Scientist: This site mixes acidic and basic side chains with small nonpolar patches, mostly on helices. How does an antibody satisfy those charges and still fit closely? The target is a DUF3343 domain-containing protein from Eubacteriales Family XIII. Incertae Sedis, possibly just one domain of it.

Target: MSRANLEDSFFAMVFSCTTDTIETERTMQKNFKTMIIPTPREISKSCGFAIRFSDVDEEALVQSARGLEVPHALYRLSAKDEGGMRTARLIEDVS

Starting Fv: VH: QVQLQQWGAGLLKPSETLSLTCGVYGESARGKLWSWVRQPPGKRLEWIGEIFNRGITNYHPSLKSRVTISLDMSKNQFSLNLTSVTAADTAVYFCARLHLIPPNSKAPWGQGTLVTVSS VL: DIQMTQSPSFVSASVGDRVTITCRASQGVGNFLAWYQQKPGKAPKLVIYAADDLKSGVPSRFSGSGSGTEFTLTISSLQPEDFATYYCQHSLRSISFGQGTKLEIK

Predicted complex (target, then binder):
């Protein structure tokens, strides 16, 4: 488990299959702190695992993601509210 | 396998608009960053700008007021317009893919187009 | 804007020599760094991407190293086809190129 508080806001990248999630996470950890997580329930269309990014510059992450050949979508997840729910804001869908 | 082929007029008079087109073959141009780069004779490569999908562009600040890059998804082509050209715009112009993430090493470049701005 | 400075600007070397070219970024670019080979009248060709990953089909005598602000391209034993101009390029948020290093036969 990374040091990141799971209650904090974060970026999540989702894919259509688990193989893409695993291979992309291995690639992107060269430049970003990454963790594979269960796909947040606030994100409806994806495989069961996503990449969480910690301590990232959104602009650098978005530009790096545009270098990927695989279909993906990038979201910003808000901190949890009092009911334990997050808001998922779509940043970019490349499917 | 991705291939880029480019075309457009190579001889311009001062104040005219440079217009080049790059065709993307072997894959869809959607979902990738596409760049224009130029190289004045005997000098370094200079990045002009890039486009991602329809309408998301990033231009070099020194050229921003004169540059438009467009992407036509129906033709799988992207283009460069550079207005108000001068002799300083004389260069070989390339279209290319410059944002690369492992294990993706596809790095296609167009063949280059010499654009000469006459005096 | 992130400035890329290469050194040396010019190398004169013989077949079989080991050559090292350095690229320095004015700000950290992580591993968003590529090396290109360009011959006269041709488009550049990718040699190294992501600082140290060899492009498929490029001979193993080419290697890249570094991260952040300082990077090197090494050719362990020069071959006749390696004489060209070499450029580094960052791709963090925008693109810029080094001024180039011309590698000529001695």
């Amino acid at each position: 488990m990374s040091r990141a508080n799971l209650e904090d806001s974060f970026f999540a990248m989702v894919f259509s299959c688990t193989t893409d999630t695993i291979e992309t996470e291995r690639t992107m950890q060269k430049n970003f702190k990454t963790m594979i997580i269960p796909t947040p329930r606030e994100i409806s269309k994806s495989c069961g695992f996503a990449i969480r990014f910690s301590d990232v510059d959104e602009e650098a992450l978005v530009q790096s993601a545009r270098g990927l050949e695989v279909p993906h979508a990038l979201y910003r997840l808000s901190a949890k509210d009092e009911g334990g729910m997050r808001t998922a804001r779509l940043i970019e869908d490349v499917s | 396998q991705v291939q880029l082929q480019q075309w457009g007029a190579g001889l311009l008079k001062p104040s005219e608009t440079l217009s080049l087109t790059c065709g993307v073959y072997g894959e869809s141009a959607r979902g990738k960053l596409w760049s224009w780069v130029r190289q004045p004779p005997g000098k370094r490569l200079e990045w002009i700008g890039e486009i991602f999908n329809r309408g998301i562009t990033n231009y070099h600040p020194s050229l921003k007021s004169r540059v438009t890059i467009s992407l036509d998804m129906s033709k799988n082509q992207f283009s460069l317009n550079l207005t108000s050209v001068t002799a300083a715009d004389t260069a070989v112009y390339f279209c290319a893919r410059l944002h690369l993430i492992p294990p993706n090493s596809k790095a296609p470049w167009g063949q280059g187009t010499l654009v000469t701005v006459s005096s | 804007d992130i400035q890329m400075t290469q050194s040396p600007s010019f190398v004169s070397a013989s077949v079989g020599d080991r050559v090292t070219i350095t690229c320095r970024a004015s700000q950290g670019v992580g591993n968003f760094l590529a090396w290109y080979q360009q011959k006269p009248g041709k488009a550049p060709k990718l040699v190294i991407y992501a600082a140290d990953d060899l492009k498929s089909g490029v001979p193993s005598r080419f290697s890249g190293s570094g991260s952040g602000t300082e990077f090197t391209l090494t050719i362990s034993s020069l071959q006749p086809e390696d004489f060209a101009t070499y450029y580094c390029q960052h791709s963090l948020r925008s693109i810029s190129f080094g001024q180039g290093t011309k590698l000529e036969i001695k």

Colleague: Every structure here, and every gain, loss or tie, is computed rather than measured. HC and LC mark the binder's heavy and light chains, each numbered sequentially, and residues without a prefix are the target's. The baseline is the best design so far.

Scientist: Can you tell me whether HC I56L improves or worsens binding?

Colleague: It's predicted to worsen it greatly. HC I56, in CDR-H2, only grazes R66 and E92, yet leucine leaves no reliable binding pose. Such light contacts don't explain the loss.

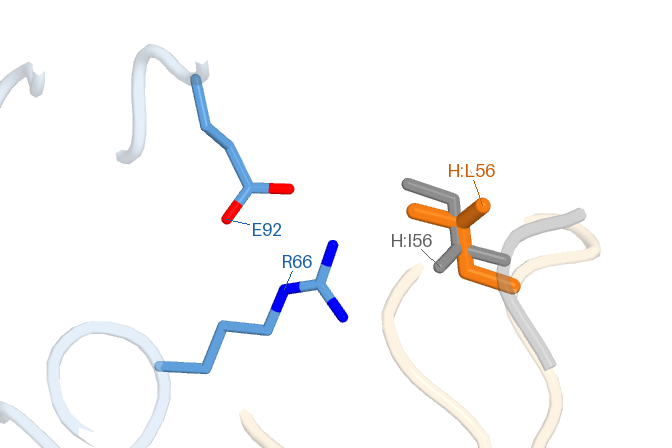
HC I56L near R66 and E92, with the old side chain gray, the new one orange and target residues blue. In every panel, a dashed line is a polar contact in that particular model; the text follows the consensus of the predictions, so the two can differ.

Scientist: With HC R97D, is binding tightened or loosened?

Colleague: Much loosened, by the look of the prediction. HC R97, in CDR-H3, forms a salt bridge with E69. Aspartate would put acid against acid, which probably explains why no convincing complex emerges.

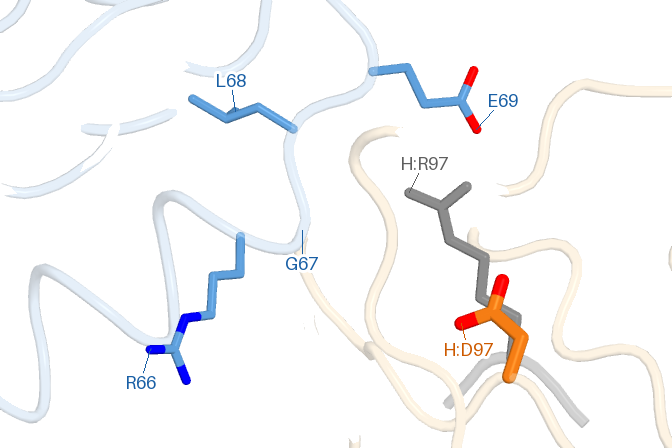
HC R97D with R66, G67, L68 and E69.

Scientist: Does HC L33I+F52W compromise binding relative to the baseline?

Colleague: Yes, severely, as modelled. HC L33 in CDR-H1 and HC F52 in CDR-H2 both lie against R66, and the ring also meets E92. The pose becomes uncertain. Altered branching or a larger ring could spoil that fit, but I can't separate them.

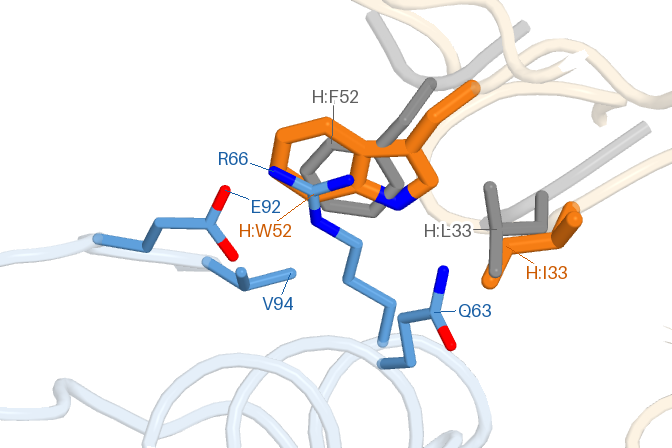
HC L33I+F52W with Q63, R66, E92 and V94.

Scientist: Before I put HC F52H on the order sheet, does it hurt binding?

Colleague: Yes, predicted binding suffers badly, with no dependable placement on the target. Histidine is smaller and more polar, so it may cover R66 and E92 less well.

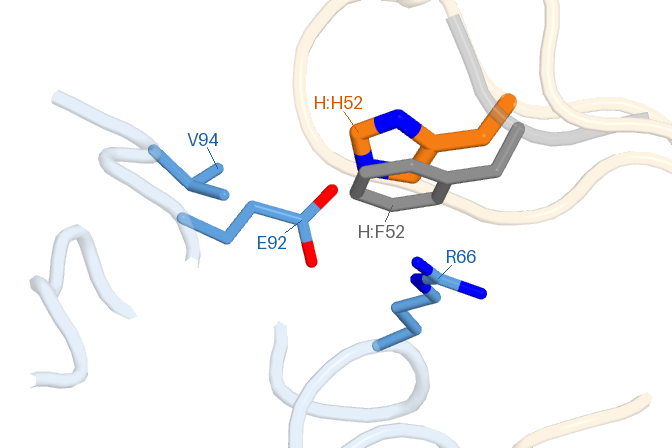
HC F52H with R66, E92 and V94.

Scientist: Does HC F52L give better affinity than the baseline?

Colleague: No, far poorer predicted affinity, again without a credible pose. Leucine is nonpolar but has no flat face to offer an arginine. I infer that phenylalanine's size and shape both matter, so the starting design stays.

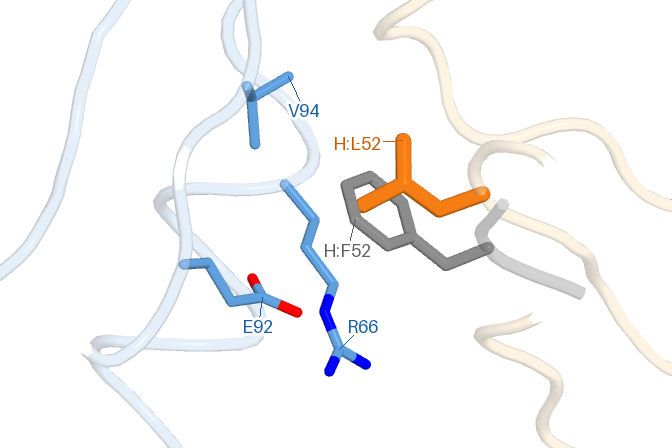
HC F52L with R66, E92 and V94.

Scientist: Does LC R93Y improve or worsen binding?

Colleague: It improves predicted binding and becomes the baseline. LC R93, in CDR-L3, makes a salt bridge with D57. Tyrosine hydrogen-bonds to D57 instead, rests against D57, E59 and A60, and adds a backbone hydrogen bond with Q63. The broader contact seems to outweigh the lost charge pair.

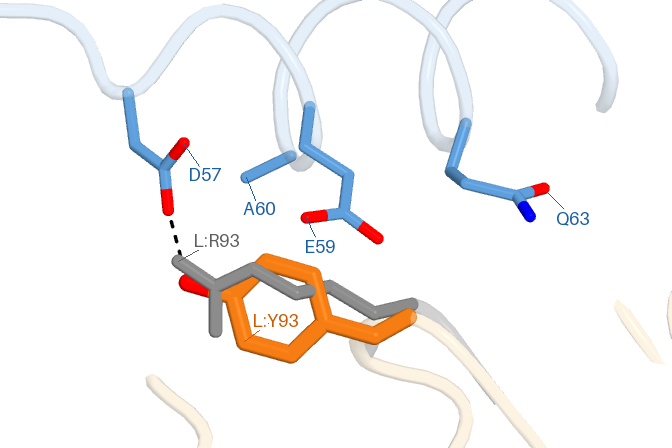
LC R93Y with D57, E59, A60 and Q63.

Scientist: Is binding tightened or loosened by HC I101P+N104R?

Colleague: Loosened, in the model. In CDR-H3, HC I101 sits against G67 and L68, which proline scarcely reaches. Arginine trades HC N104's hydrogen bond and packing with E69 for a salt bridge to E23. HC E50 also loses a hydrogen bond to Q63. The losses may outweigh the new bridge, though neither replacement is isolated.

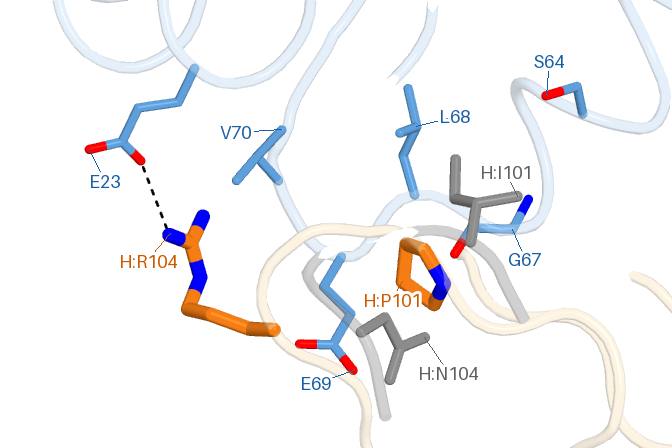
HC I101P+N104R with E23, G67, L68 and E69.

Scientist: Does HC H99S compromise binding?

Colleague: Yes, the predicted loss is large, and the binder finds no clear pose. HC H99 only brushes Q63 and G67, so direct contacts explain little. It may help shape CDR-H3.

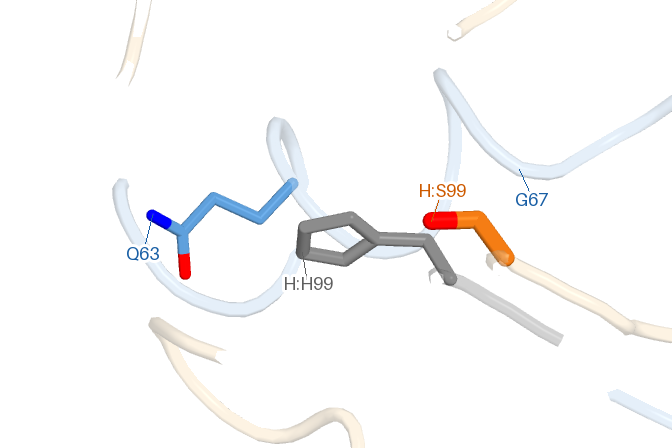
HC H99S with Q63 and G67.

Scientist: Before I order HC H99G+L100G, does it hurt?

Colleague: Yes, computed binding suffers heavily, and the docking is unresolved. The histidine's light contact is all this pair offers, since HC L100 has no consistent partner on the target. Adjacent glycines might make the loop too flexible.

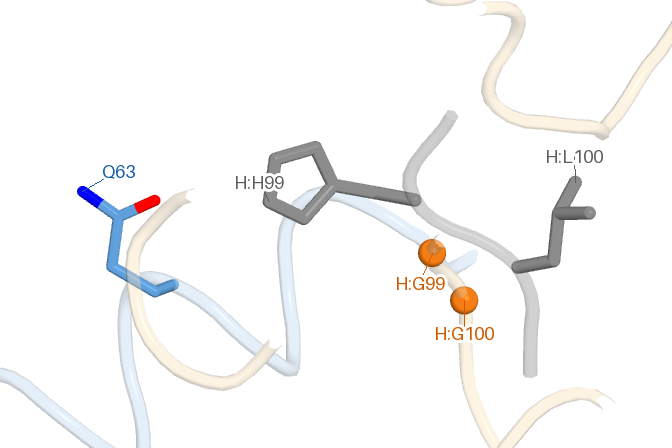
HC H99G+L100G near Q63.

Scientist: Does HC E50R give better affinity?

Colleague: No, expected affinity is far poorer. HC E50, in CDR-H2, hydrogen-bonds to Q63, and with arginine no trustworthy pose remains. A longer, oppositely charged side chain plausibly disrupts that pairing. The baseline still carries only LC R93Y.

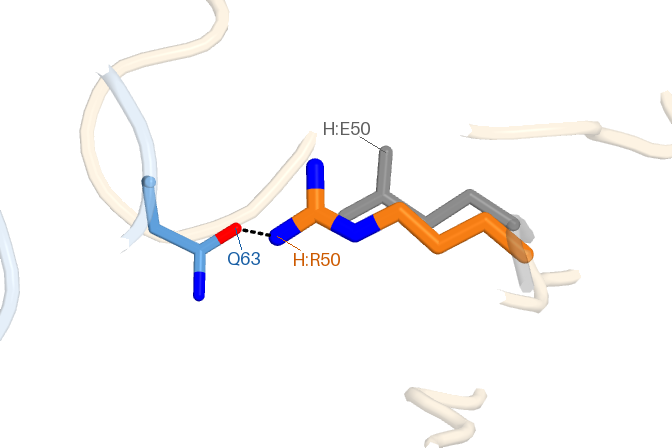
HC E50R near Q63.

Scientist: Can you tell me whether HC P102S+N104R improves or worsens binding?

Colleague: It improves it greatly, by prediction, and both replacements join the baseline. Serine keeps the proline's contact with T27, though not its backbone hydrogen bond. Arginine gives up the hydrogen bond to E69 but bridges both D20 and E23 while lying against E69 and V70. HC I101 also gains contact with T27.

Scientist: Why does that arginine fare differently here?

Colleague: This time it reaches both acids, and HC I101 is intact. Removing proline may let the loop adjust, but the credit belongs to the pair.

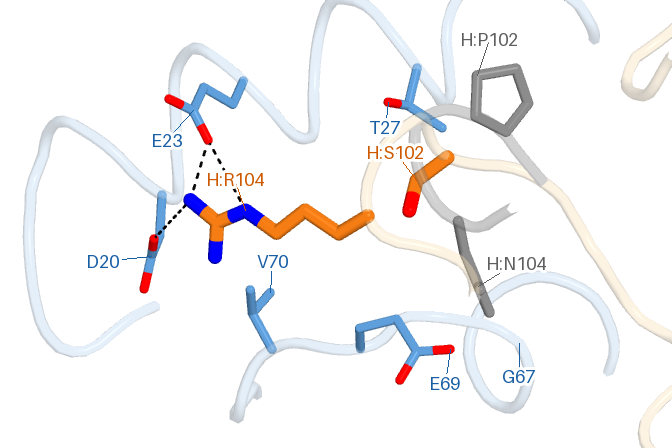
HC P102S+N104R with D20, E23, T27, E69 and V70.

Scientist: With HC I101L+A107G, is binding tightened or loosened?

Colleague: Greatly loosened, going by the model. Leucine exchanges isoleucine's fit against T27, G67 and L68 for contact with S64 and a backbone hydrogen bond to T27. LC Y93 also stops resting on D57. Neither residue at HC 107 engages the target consistently, but glycine could still alter the loop, so I can't blame leucine alone.

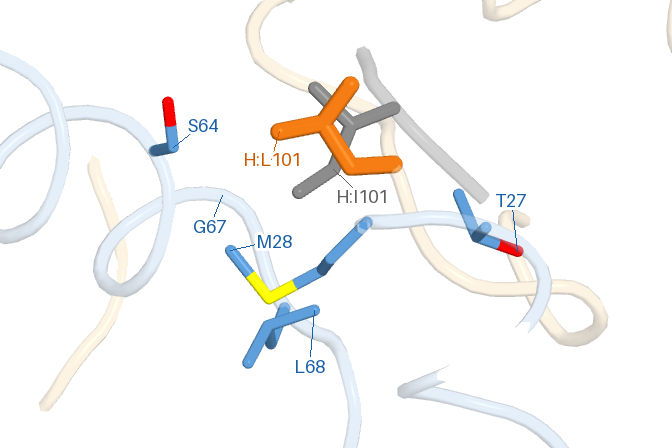
HC I101L with T27, S64, G67 and L68.

Scientist: Does HC H99G with LC N31H compromise binding?

Colleague: Yes, it's predicted to. HC H99 now leans on Q63, whereas glycine just skims G67. In CDR-L1, histidine keeps LC N31's backbone-mediated hydrogen bonds with K30 and N31 and adds packing against K30. HC F52 gains V94, and HC R97 bonds to the L68 backbone. But HC I101 loses its packing with G67, HC R104 with E69, and LC Y93 with D57. The interface seems to shift unfavorably overall.

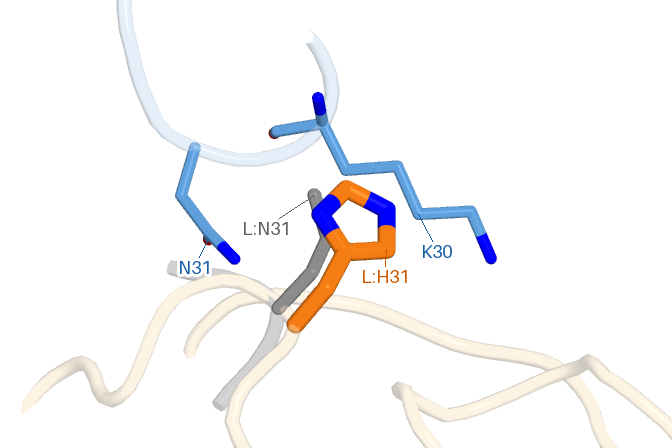
LC N31H with the target's K30 and N31.

Scientist: Before HC I56D+K106H goes on the order sheet, does it hurt binding?

Colleague: No, it's essentially neutral in the prediction, so the baseline stands. HC I56 now rests on R66. Aspartate makes a salt bridge there but sits near the like charge of E92. HC 106, in CDR-H3, hardly meets E69 as either residue, and HC R104 loses its packing with E69 and V70. Gains and losses may cancel.

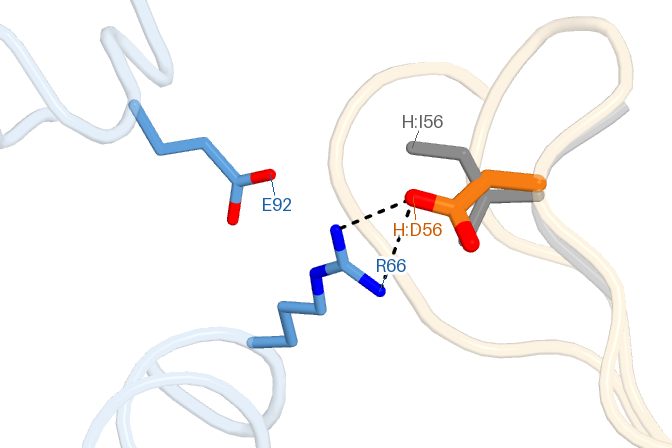
HC I56D with R66 and E92.

Scientist: Does HC I101L with LC Y93R give better affinity?

Colleague: No, poorer predicted affinity. Leucine again moves toward S64 and makes the backbone hydrogen bond to T27, leaving G67 and L68. Arginine keeps only the backbone bond with Q63 and doesn't recover its salt bridge with D57. HC F52 gains V94, while HC R104 slips off E69. Either replacement could contribute.

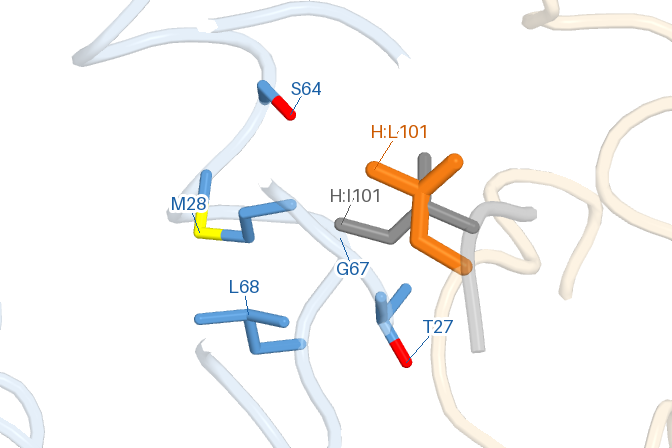
HC I101L with T27, S64, G67 and L68.

Scientist: Does HC L100G improve or worsen binding?

Colleague: It worsens modelled binding. Neither residue holds a contact with the target, yet HC R104 loses its packing with E69 and V70, while HC F52 picks up V94. The leucine probably supports the loop's shape.

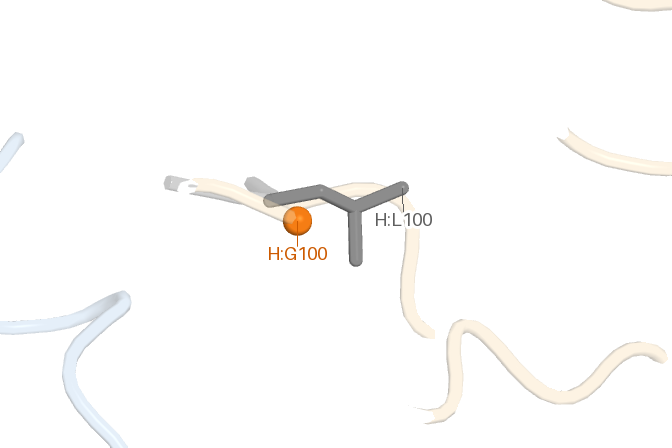
HC L100G, with no target residue close enough to be drawn.

Scientist: With LC Y93F, is binding tightened or loosened?

Colleague: Loosened, the prediction suggests. Phenylalanine retains the contacts with E59 and A60 and the backbone bond with Q63, but loses both the hydrogen bond and the packing with D57. Only the hydroxyl differs, so it appears to be a real part of tyrosine's advantage.

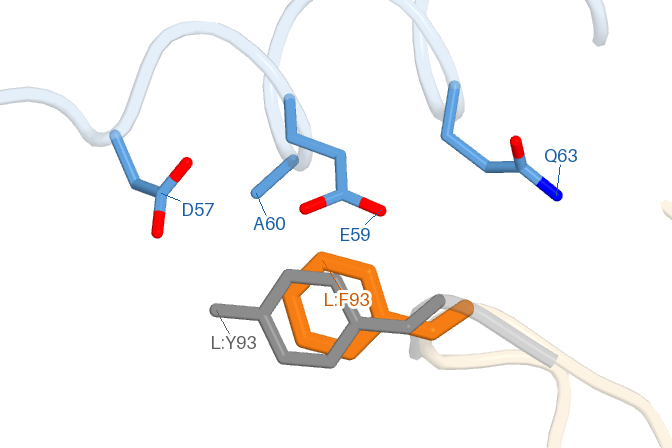
LC Y93F with D57, E59, A60 and Q63.

Scientist: Which design comes out best overall?

Colleague: The one carrying HC P102S+N104R and LC R93Y. It's predicted to bind far better than the start, with moderate confidence in the interface.

Final Fv: VH: QVQLQQWGAGLLKPSETLSLTCGVYGESARGKLWSWVRQPPGKRLEWIGEIFNRGITNYHPSLKSRVTISLDMSKNQFSLNLTSVTAADTAVYFCARLHLISPRSKAPWGQGTLVTVSS VL: DIQMTQSPSFVSASVGDRVTITCRASQGVGNFLAWYQQKPGKAPKLVIYAADDLKSGVPSRFSGSGSGTEFTLTISSLQPEDFATYYCQHSLYSISFGQGTKLEIK

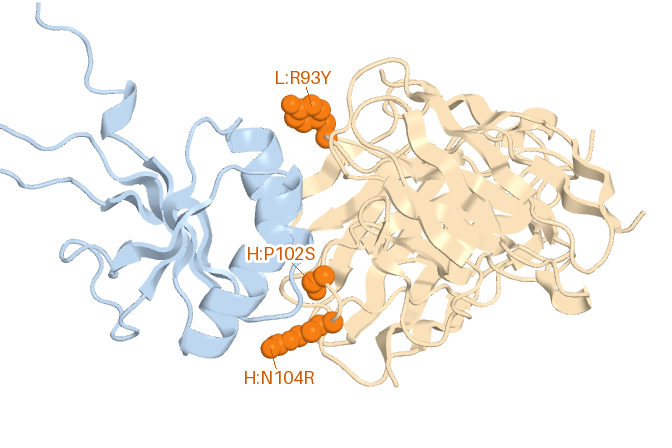
The final complex, with the target pale blue, the binder pale orange and side chains that differ from the start as orange spheres.

Scientist: So what does this target want from a binder?

Colleague: The predictions favor arginine at HC 97 for E69, and arginine at HC 104, together with serine at HC 102, for D20 and E23. They favor isoleucine at HC 101 against T27, G67 and L68, phenylalanine at HC 52 against R66 and E92, and glutamate at HC 50 for Q63. LC 93 does best as tyrosine, offering a ring to E59 and A60 and a hydroxyl to D57.

LC D52 and LC D53 pair with K30, and LC F32 covers N31, F32 and S64, though none of these is varied. The predictions argue against reversing the charge at HC 50 or HC 97, replacing HC F52, or shrinking HC H99 and HC L100. Even conservative replacements such as HC I56L can be costly, and a new salt bridge need not help when nearby packing is lost.